Engineer: The target is a UspA domain-containing protein from Umbelopsis, possibly just one domain of it: MFKKTPMRMVIAVDNSSASRKAMSHGMAMADMLKDPPQVKIIYAIGLNPEQSKPIQFLDSLDRRNNMDIVEDSKGEVENIKGWLNEFSKKHGNYEFVTIQRHEPVGQIITQFLYDMPADMLVIGSSSRSSVSGMIKSLLGSTCEYCIRHSPCPVTIVKQSDTKAAD

The starting design is an antibody Fv: VH: EVQLQQSGVELVRAGSSVKMSCKASGYKLRGPGMNWVKQRPGQGLEWIGYNFAYIGNATYNEKFKGKTTLTVDKSSNTAYMQLRSLTSEDSAVYFCARYGPEDYTDSLEYWGQGTTLTVSS VL: DIQMTQIPSSLSASLGDRVSISCRASQDISKMVNWYQQKPDGTIKLLIYFTSELLSGVPSRFSGSGSGTDYSLTISNLEQEDIATYFCQQFLTRLYTFGGGTKLEIK

Co-folded model of the target and the binder:
């Protein structure tokens, strides 16, 4: 019996409804495959290289200090693990990975994909607004970065307010 | 079984340059980030920088900017550090180190054995 | 730069002792501290990350604690193999900084 090399799927998440939908969709896709893929759920935590940042209009950058980011991430990890338990009722090898670096989240995800190649990246279409008064981008900065720089195909799971209500 | 194998002892003249290596084994790297750390005799550890080579990025401790160049050869899975304009202050053990899979934070789980550099006047 | 002050610089103890090594940061670093062990042959390994998280394979007699600016590494029931130099490291910022080290010797 030959050992098969399963498809490798990476799902990048944060504690957002878009990411919850992305995880649900990616895991449903994995369940539909005849040969179950290896699925890795990645929660990327981007710390600021310097503790403080200039007060400016910033798109996509996290304005929290690193201490707050780390503290908030603990609760987010538990919440995301709850989604994994909820959605992992069927097959597939699922692994949850937390990656913390002093880089923007999109760069962390991309570096991971270069180090640990995958056949597909699944990611939600939006990120949380990080600054009051800033115009939220249609796709979010992480999604835009991954589209531009991912070494593998990217599947974008669209977030819609009308669908998310249910 | 992840290992970082560093090049051997270097004895060089002041004013010259040296290039030392750190070869990764035990898993394949496609664009490795490799940290470098200096330890002078009887002193603590000092972070030099890291190379995030898949997009040509290296980040340096400001103290080592201009002194060092960090590169990666993807085909040989090997990271390099070049030190230039050597002085006696550069005599030290130099380590390569990398983040590990159990803790994906900024903790350096894998370390090379160190390369001892002695700079003679 | 965040300075890490490590006390004592050297420590002499007997087998079976409980020893503690102190590390103080120049500012609150929110438990973002790692601890490393350097054996006499010069090899370095990670022991503890995020103040108190024990790396897989590290003996349970090692423990870490602390908050704010003050952190410690404790070795209970000291063994011969624990002869080493110990370093703390902050990772609140990308410019990682290390304590000056504590050399542990057996009487």
């Amino acid at each position: 019996m030959f050992k098969k090399t399963p498809m490798r799927m990476v799902i990048a998440v944060d504690n957002s409804s878009a990411s919850r939908k992305a995880m649900s969709h990616g895991m449903a896709m994995a369940d539909m495959l005849k040969d179950p893929p290896q699925v890795k759920i990645i929660y990327a935590i981007g710390l600021n290289p310097e503790q403080s940042k200039p007060i400016q209009f910033l798109d996509s950058l996290d304005r929290r200090n690193n201490m707050d980011i780390v503290e908030d991430s603990k609760g987010e990890v538990e919440n995301i693990k709850g989604w994994l338990n909820e959605f992992s009722k069927k097959h597939g090898n699922y692994e949850f990975v937390t990656i913390q670096r002093h880089e923007p989240v999109g760069q962390i995800i991309t570096q991971f994909l270069y180090d640990m190649p995958a056949d597909m990246l699944v990611i939600g279409s939006s990120s949380r607004s990080s600054v009051s008064g800033m115009i939220k981008s249609l796709l979010g900065s992480t999604c835009e970065y991954c589209i531009r720089h991912s070494p593998c195909p990217v599947t974008i799971v669209k977030q819609s307010d009308t669908k998310a209500a249910d | 079984e992840v290992q970082l194998q560093q090049s051997g002892v270097e004895l060089v003249r002041a004013g010259s340059s040296v290039k030392m290596s750190c070869k990764a084994s035990g898993y394949k790297l496609r664009g490795p980030g490799m940290n470098w750390v200096k330890q002078r005799p009887g002193q603590g550890l000092e972070w030099i920088g890291y190379n995030f080579a898949y997009i040509g990025n290296a980040t340096y401790n400001e103290k080592f900017k201009g002194k060092t160049t960090l590169t990666v050869d993807k085909s040989s899975n090997t990271a390099y550090m070049q030190l230039r304009s050597l002085t006696s202050e550069d005599s030290a053990v130099y380590f390569c180190a990398r983040y590990g899979p159990e803790d994906y934070t900024d903790s350096l789980e894998y370390w090379g054995q160190g390369t001892t550099l002695t700079v003679s006047s | 730069d965040i300075q890490m002050t490590q006390i004592p610089s050297s420590l002499s103890a007997s087998l079976g002792d409980r020893v503690s090594i102190s590390c103080r940061a120049s500012q609150d670093i929110s438990k973002m501290v790692n601890w490393y062990q350097q054996k006499p042959d010069g090899t370095i390994k990670l022991l503890i990350y995020f103040t108190s998280e024990l790396l897989s394979g590290v003996p349970s007699r090692f423990s870490g604690s602390g908050s704010g600016t003050d952190y410690s590494l404790t070795i209970s029931n000291l063994e011969q193999e624990d002869i080493a130099t110990y370093f703390c490291q902050q990772f609140l910022t990308r410019l990682y900084t290390f304590g000056g080290g504590t050399k542990l010797e057996i009487k």

How does it sit?

Analyst: All structures here are models, and the binding effects are predicted from them, not measured. Numbering runs sequentially along each chain; H: and L: mark the heavy and light chains, and unprefixed residues are the target's.

In CDR-H3, H:Tyr104 lies along the Val97–Gln100 strand, H:Tyr99 rests on Arg101, H:Asp106 hydrogen-bonds to His102, and H:Arg98 forms a salt bridge with Asp115. CDR-H1 and CDR-H2 cover the helix bearing Gln107, Gln111 and Tyr114. CDR-L1 meets Met67 and Val70 on another helix, while in CDR-L3, L:Leu92 bonds through its backbone to Asn66 and His102, and L:Arg94 pairs with Glu103.

Engineer: What does H:P32Y in CDR-H1 do?

Analyst: The design is far less likely to bind, by the model. The proline only grazes Asp115, and with tyrosine no reliable pose emerges, leaving no contacts to compare. Proline may hold the loop's shape, or the larger ring may not fit.

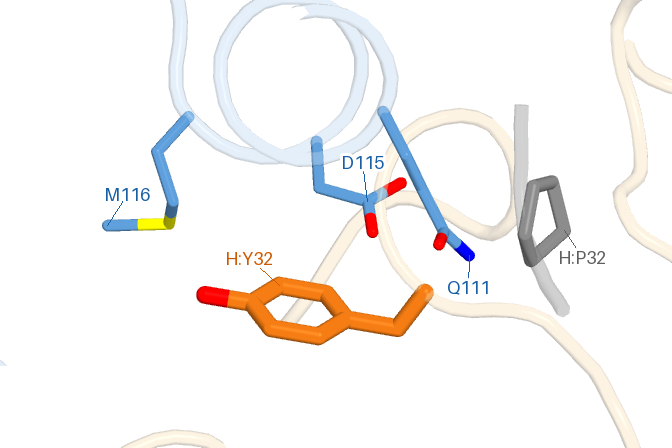
H:P32Y laid onto the earlier pose near Gln111, Asp115 and Met116, with the old side chain gray, the new one orange and target residues blue. Each close-up shows one of several predicted models, with close polar atoms joined by dashes; the text follows the consensus of the predictions, so the two can differ.

Engineer: And L:Q27N in CDR-L1?

Analyst: It is predicted to be neutral. Glutamine brushes Gln51, and the shorter asparagine makes no lasting contact, so that touch seems to matter little. The starting design remains the incumbent.

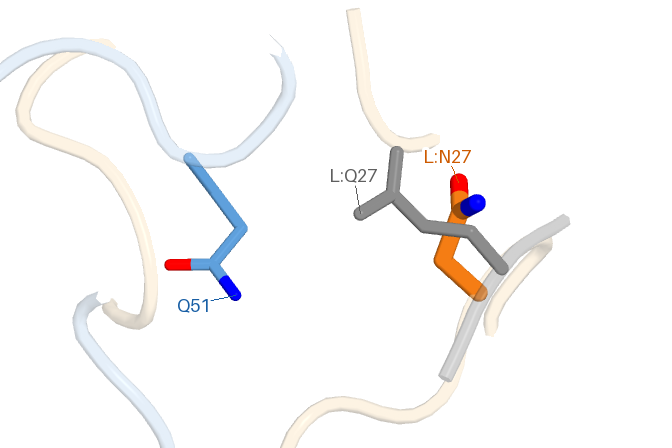
L:Q27N beside Gln51.

Engineer: How does H:D106Q in CDR-H3 fare?

Analyst: The calculation neither favors nor disfavors it, so it is set aside. Glutamine keeps aspartate's hydrogen bond to His102 and extends the contact to Gln100 and Arg101, while H:Tyr50 loses its bond to Glu103. The extra reach may be offset by losing a negative charge near Arg101.

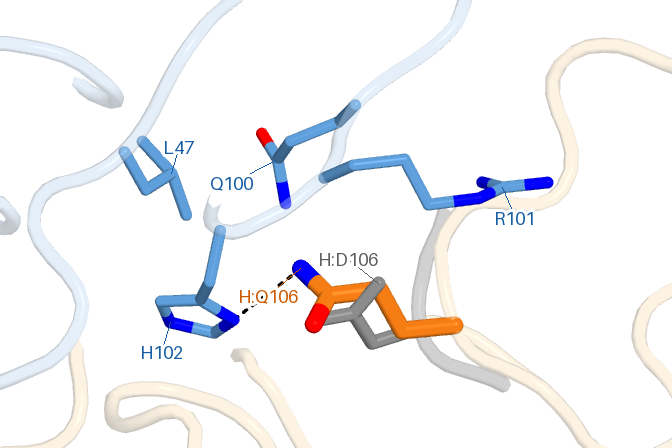
H:D106Q with Gln100, Arg101 and His102.

Engineer: What about H:G31F in CDR-H1?

Analyst: This design is expected to be a stronger binder and becomes the incumbent. Glycine skims Tyr114 and Asp115, whereas phenylalanine just reaches Gln111. H:Ile55 takes over from H:Phe52 against Gln107, and the H:Tyr50 bond to Glu103 disappears. The ring's own contact is too slight to explain the gain; the heavy chain may settle better against the helix.

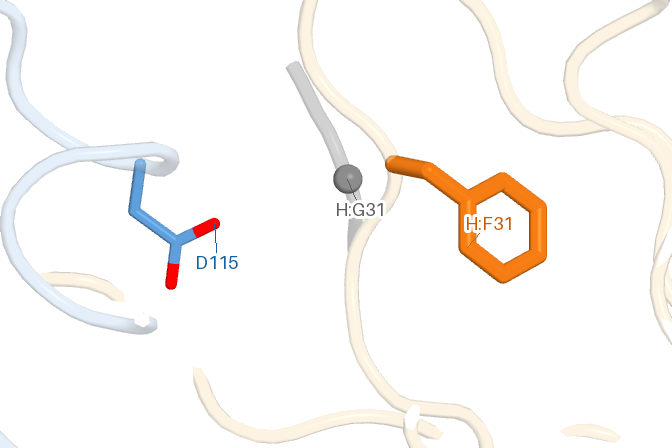
H:G31F near Asp115.

Engineer: What comes of L:T93D in CDR-L3?

Analyst: No real change in binding is expected, and threonine stays. In the incumbent it lightly touches Gln51 and His102; aspartate sits more firmly against Gln51, but its charge finds no salt bridge.

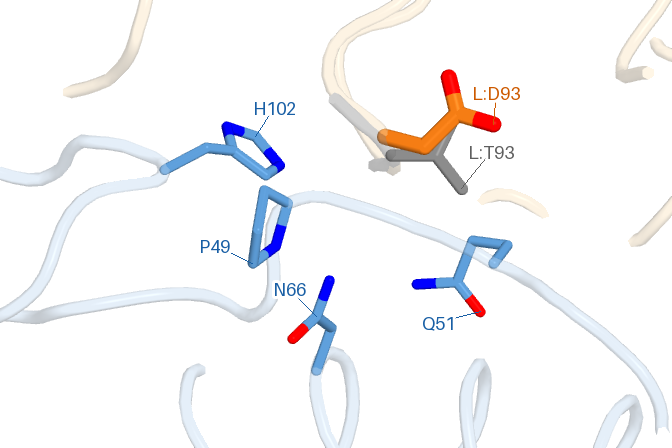
L:T93D among Pro49, Gln51, Asn66 and His102.

Engineer: And H:D103N in CDR-H3?

Analyst: The calculation favors it, and it joins H:G31F in the incumbent. Aspartate has no persistent target contact, and asparagine merely grazes Arg101, so the contacts don't explain the result. Removing the charge while keeping the size might suit the loop's conformation.

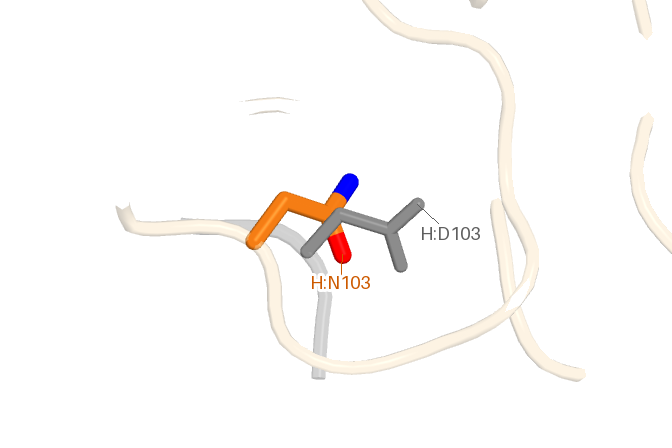
H:D103N, with no target residue close enough to draw.

Engineer: Next door, what does H:Y104F do?

Analyst: Its predicted effect is neutral, so tyrosine is retained. Both rings lie on Val97 and Ile99, and both residues make a backbone-to-backbone hydrogen bond with Gln100. Phenylalanine adds Thr98, and the backbone bond to Arg101 passes to H:Asn103. The hydroxyl appears dispensable on this largely nonpolar patch.

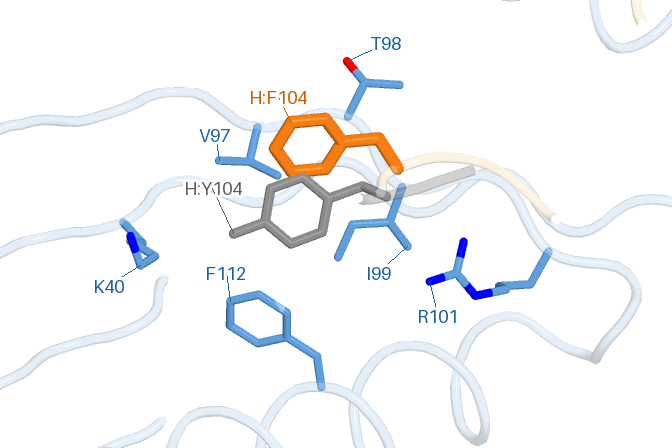
H:Y104F with Val97, Thr98, Ile99, Arg101 and Phe112.

Engineer: How about H:Y50T in CDR-H2?

Analyst: That mutation is expected to hurt and is dropped. Tyrosine by now only brushes Glu103 and Gln111, and threonine holds no target contact. H:Phe52 trades Tyr114 for Glu103, while L:Thr93 settles against Gln51. The large ring may be propping H:Phe52 in place, an indirect role its own contacts would hide.

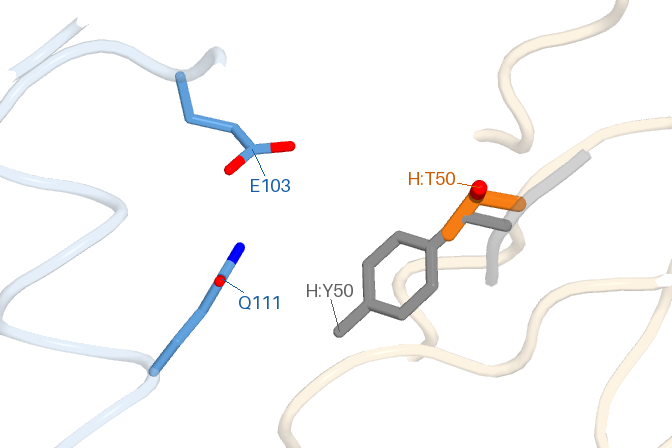
H:Y50T near Glu103 and Gln111.

Engineer: What happens with H:D106E?

Analyst: It is predicted to be beneficial, and the incumbent takes it on. Aspartate lies against Arg101 and hydrogen-bonds to His102. Glutamate does both, and also presses against His102 and bonds to its backbone, although L:Phe91 loses its own bond to that histidine. Since the similarly long glutamine brought no predicted gain in the starting design, reach and negative charge together seem to count.

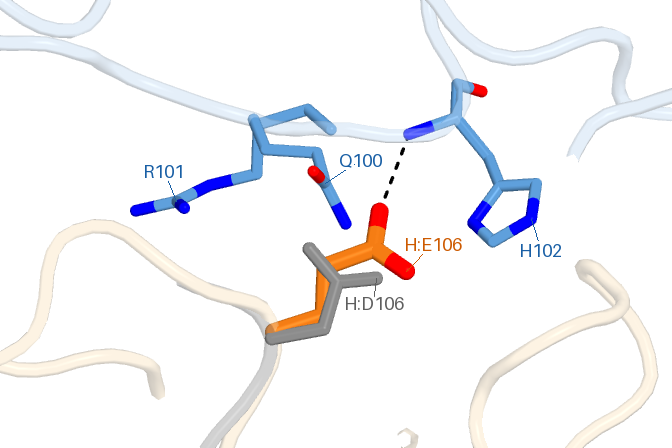
H:D106E with Gln100, Arg101 and His102.

Engineer: And L:T93S?

Analyst: By the model, it is about as likely to bind as the incumbent, which stands. Threonine and serine each make only glancing contact with His102. Taken with the aspartate result, this suggests the position tolerates various small polar residues.

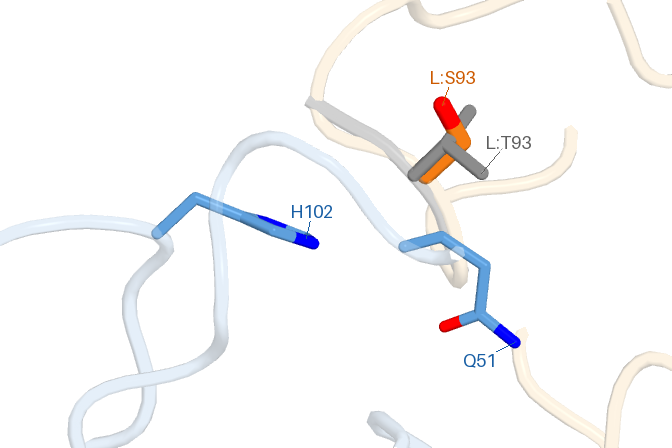
L:T93S near Gln51 and His102.

Engineer: What does H:E106Y do?

Analyst: The calculation strongly disfavors it, so glutamate stays. Tyrosine rests on Gln100, giving up the packing on Arg101 and His102 and both hydrogen bonds to the histidine. H:Phe52 also leaves Tyr114. CDR-L3 gains contacts with Pro49, Gln51 and His102, apparently without compensating. Aspartate, glutamine and glutamate all bond to His102, which the bulky ring seems unable to do.

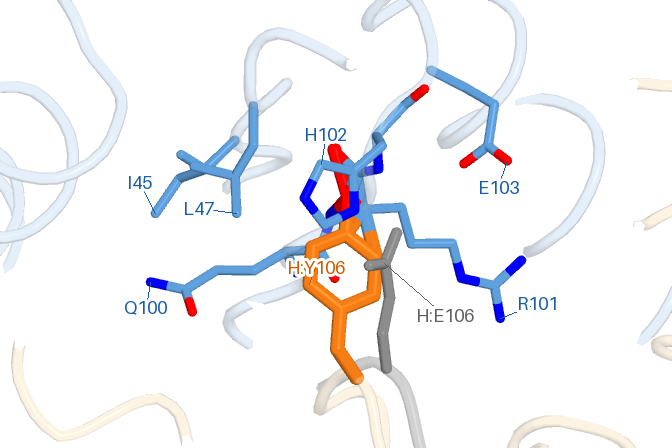
H:E106Y amid Leu47, Gln100, Arg101, His102 and Glu103.

Engineer: What about H:K28R in CDR-H1?

Analyst: It is expected neither to help nor to hurt, and is not kept. Lysine has no stable target contact, and arginine only skims Pro117. Both presumably leave their charge in solvent at the interface's edge.

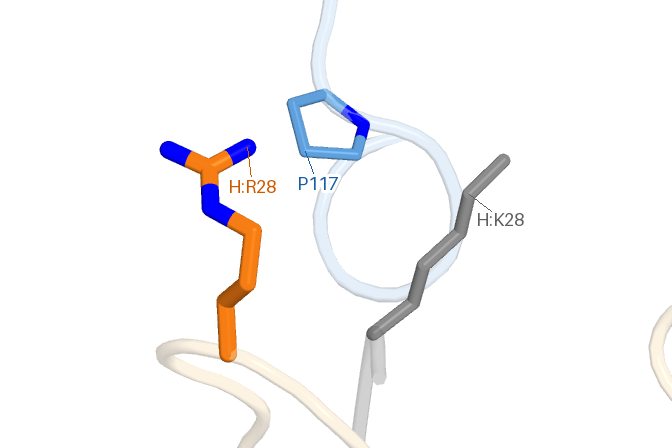
H:K28R near Pro117, with the old binder laid onto the new pose.

Engineer: How does H:Y54I in CDR-H2 compare?

Analyst: The prediction is neutral, leaving the incumbent unchanged. Isoleucine covers Tyr114 as tyrosine does and adds His149, while H:Phe52 shifts from Tyr114 to Gln107. A branched nonpolar side chain seems to serve as well as a ring here.

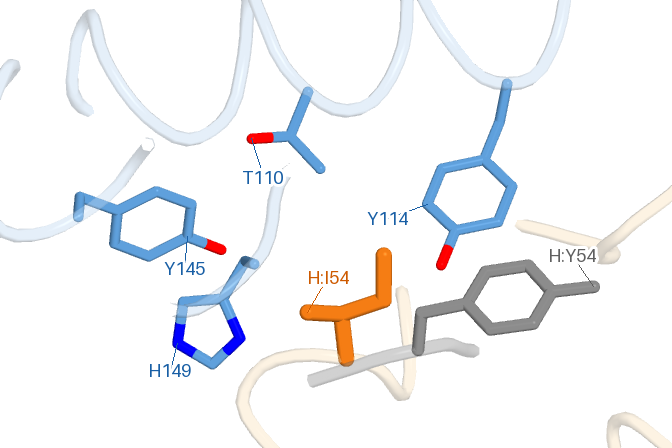
H:Y54I with Thr110, Tyr114, Tyr145 and His149.

Engineer: And H:K28L?

Analyst: The model finds it no more or less likely to bind, so lysine remains. Unlike lysine, leucine nestles against Met116, and H:Arg30 picks up Pro117. The nonpolar pairing is chemically reasonable, but these peripheral contacts appear to add little.

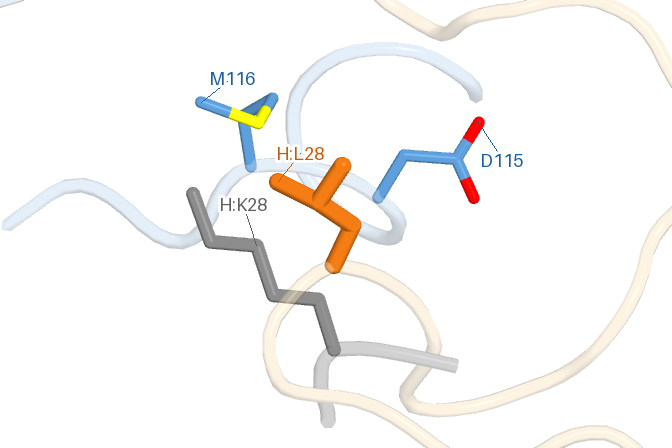
H:K28L beside Asp115 and Met116.

Engineer: What comes of L:L92N in CDR-L3?

Analyst: It is predicted to be deleterious and is not adopted. Asparagine preserves the backbone bonds to Asn66 and His102 but loses leucine's packing on Asn66 and Met67, and the salt bridge from L:Arg94 to Glu103 breaks. L:Met32 gains Leu47 and L:Phe91 regains its bond to His102. Still, a polar amide probably suits the methionine surface less well than leucine does.

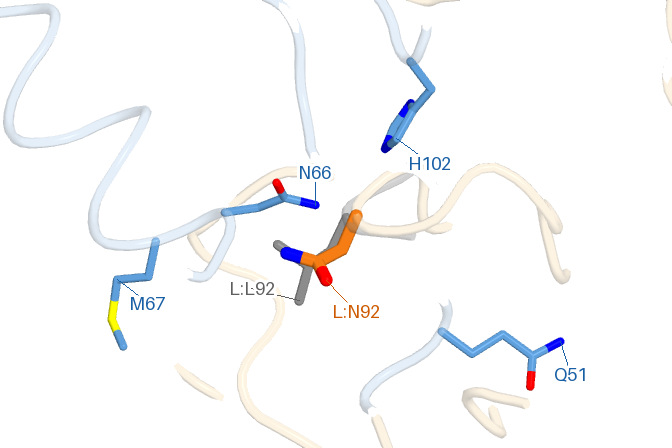
L:L92N with Gln51, Asn66, Met67 and His102.

Engineer: Which design is best overall?

Analyst: The one carrying H:G31F, H:D103N and H:D106E: VH: EVQLQQSGVELVRAGSSVKMSCKASGYKLRFPGMNWVKQRPGQGLEWIGYNFAYIGNATYNEKFKGKTTLTVDKSSNTAYMQLRSLTSEDSAVYFCARYGPENYTESLEYWGQGTTLTVSS VL: DIQMTQIPSSLSASLGDRVSISCRASQDISKMVNWYQQKPDGTIKLLIYFTSELLSGVPSRFSGSGSGTDYSLTISNLEQEDIATYFCQQFLTRLYTFGGGTKLEIK

It is expected to be a much stronger binder than the starting design, though confidence in the modelled interface is only moderate. In this complex, H:Phe31 joins H:Phe52 and H:Tyr54 against Tyr114.

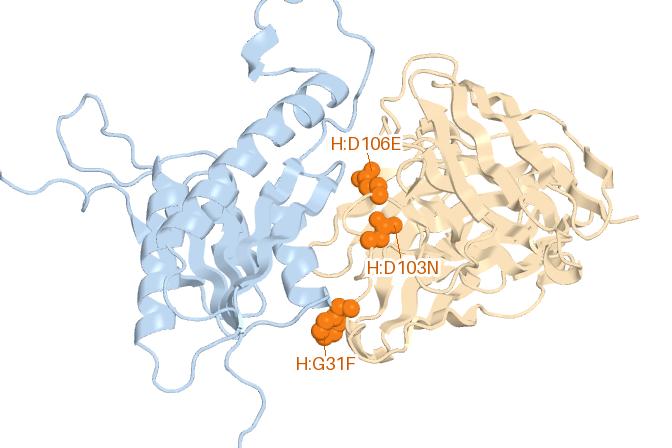
The whole final complex, with the target pale blue, the binder pale orange and side chains that differ from the start as orange spheres.

Engineer: So what does this target want from a binder?

Analyst: The predictions favor a hydrogen-bonding side chain at H:106 facing Arg101 and His102, with glutamate the best of those tried. They favor nonpolar cover around Tyr114, from phenylalanine at H:31 and tyrosine or isoleucine at H:54, as well as leucine at L:92 against Met67 and asparagine over aspartate at H:103. Either tyrosine or phenylalanine serves at H:104 on Val97 and Ile99. H:Arg98 and L:Arg94 supply salt bridges to Asp115 and Glu103, though neither position is varied here.

The calculations argue against tyrosine at H:32 or H:106, shrinking H:Tyr50 to threonine, and replacing L:Leu92 with asparagine. The mutations tried at H:28, L:27 and L:93 make little predicted difference, even when they add a contact.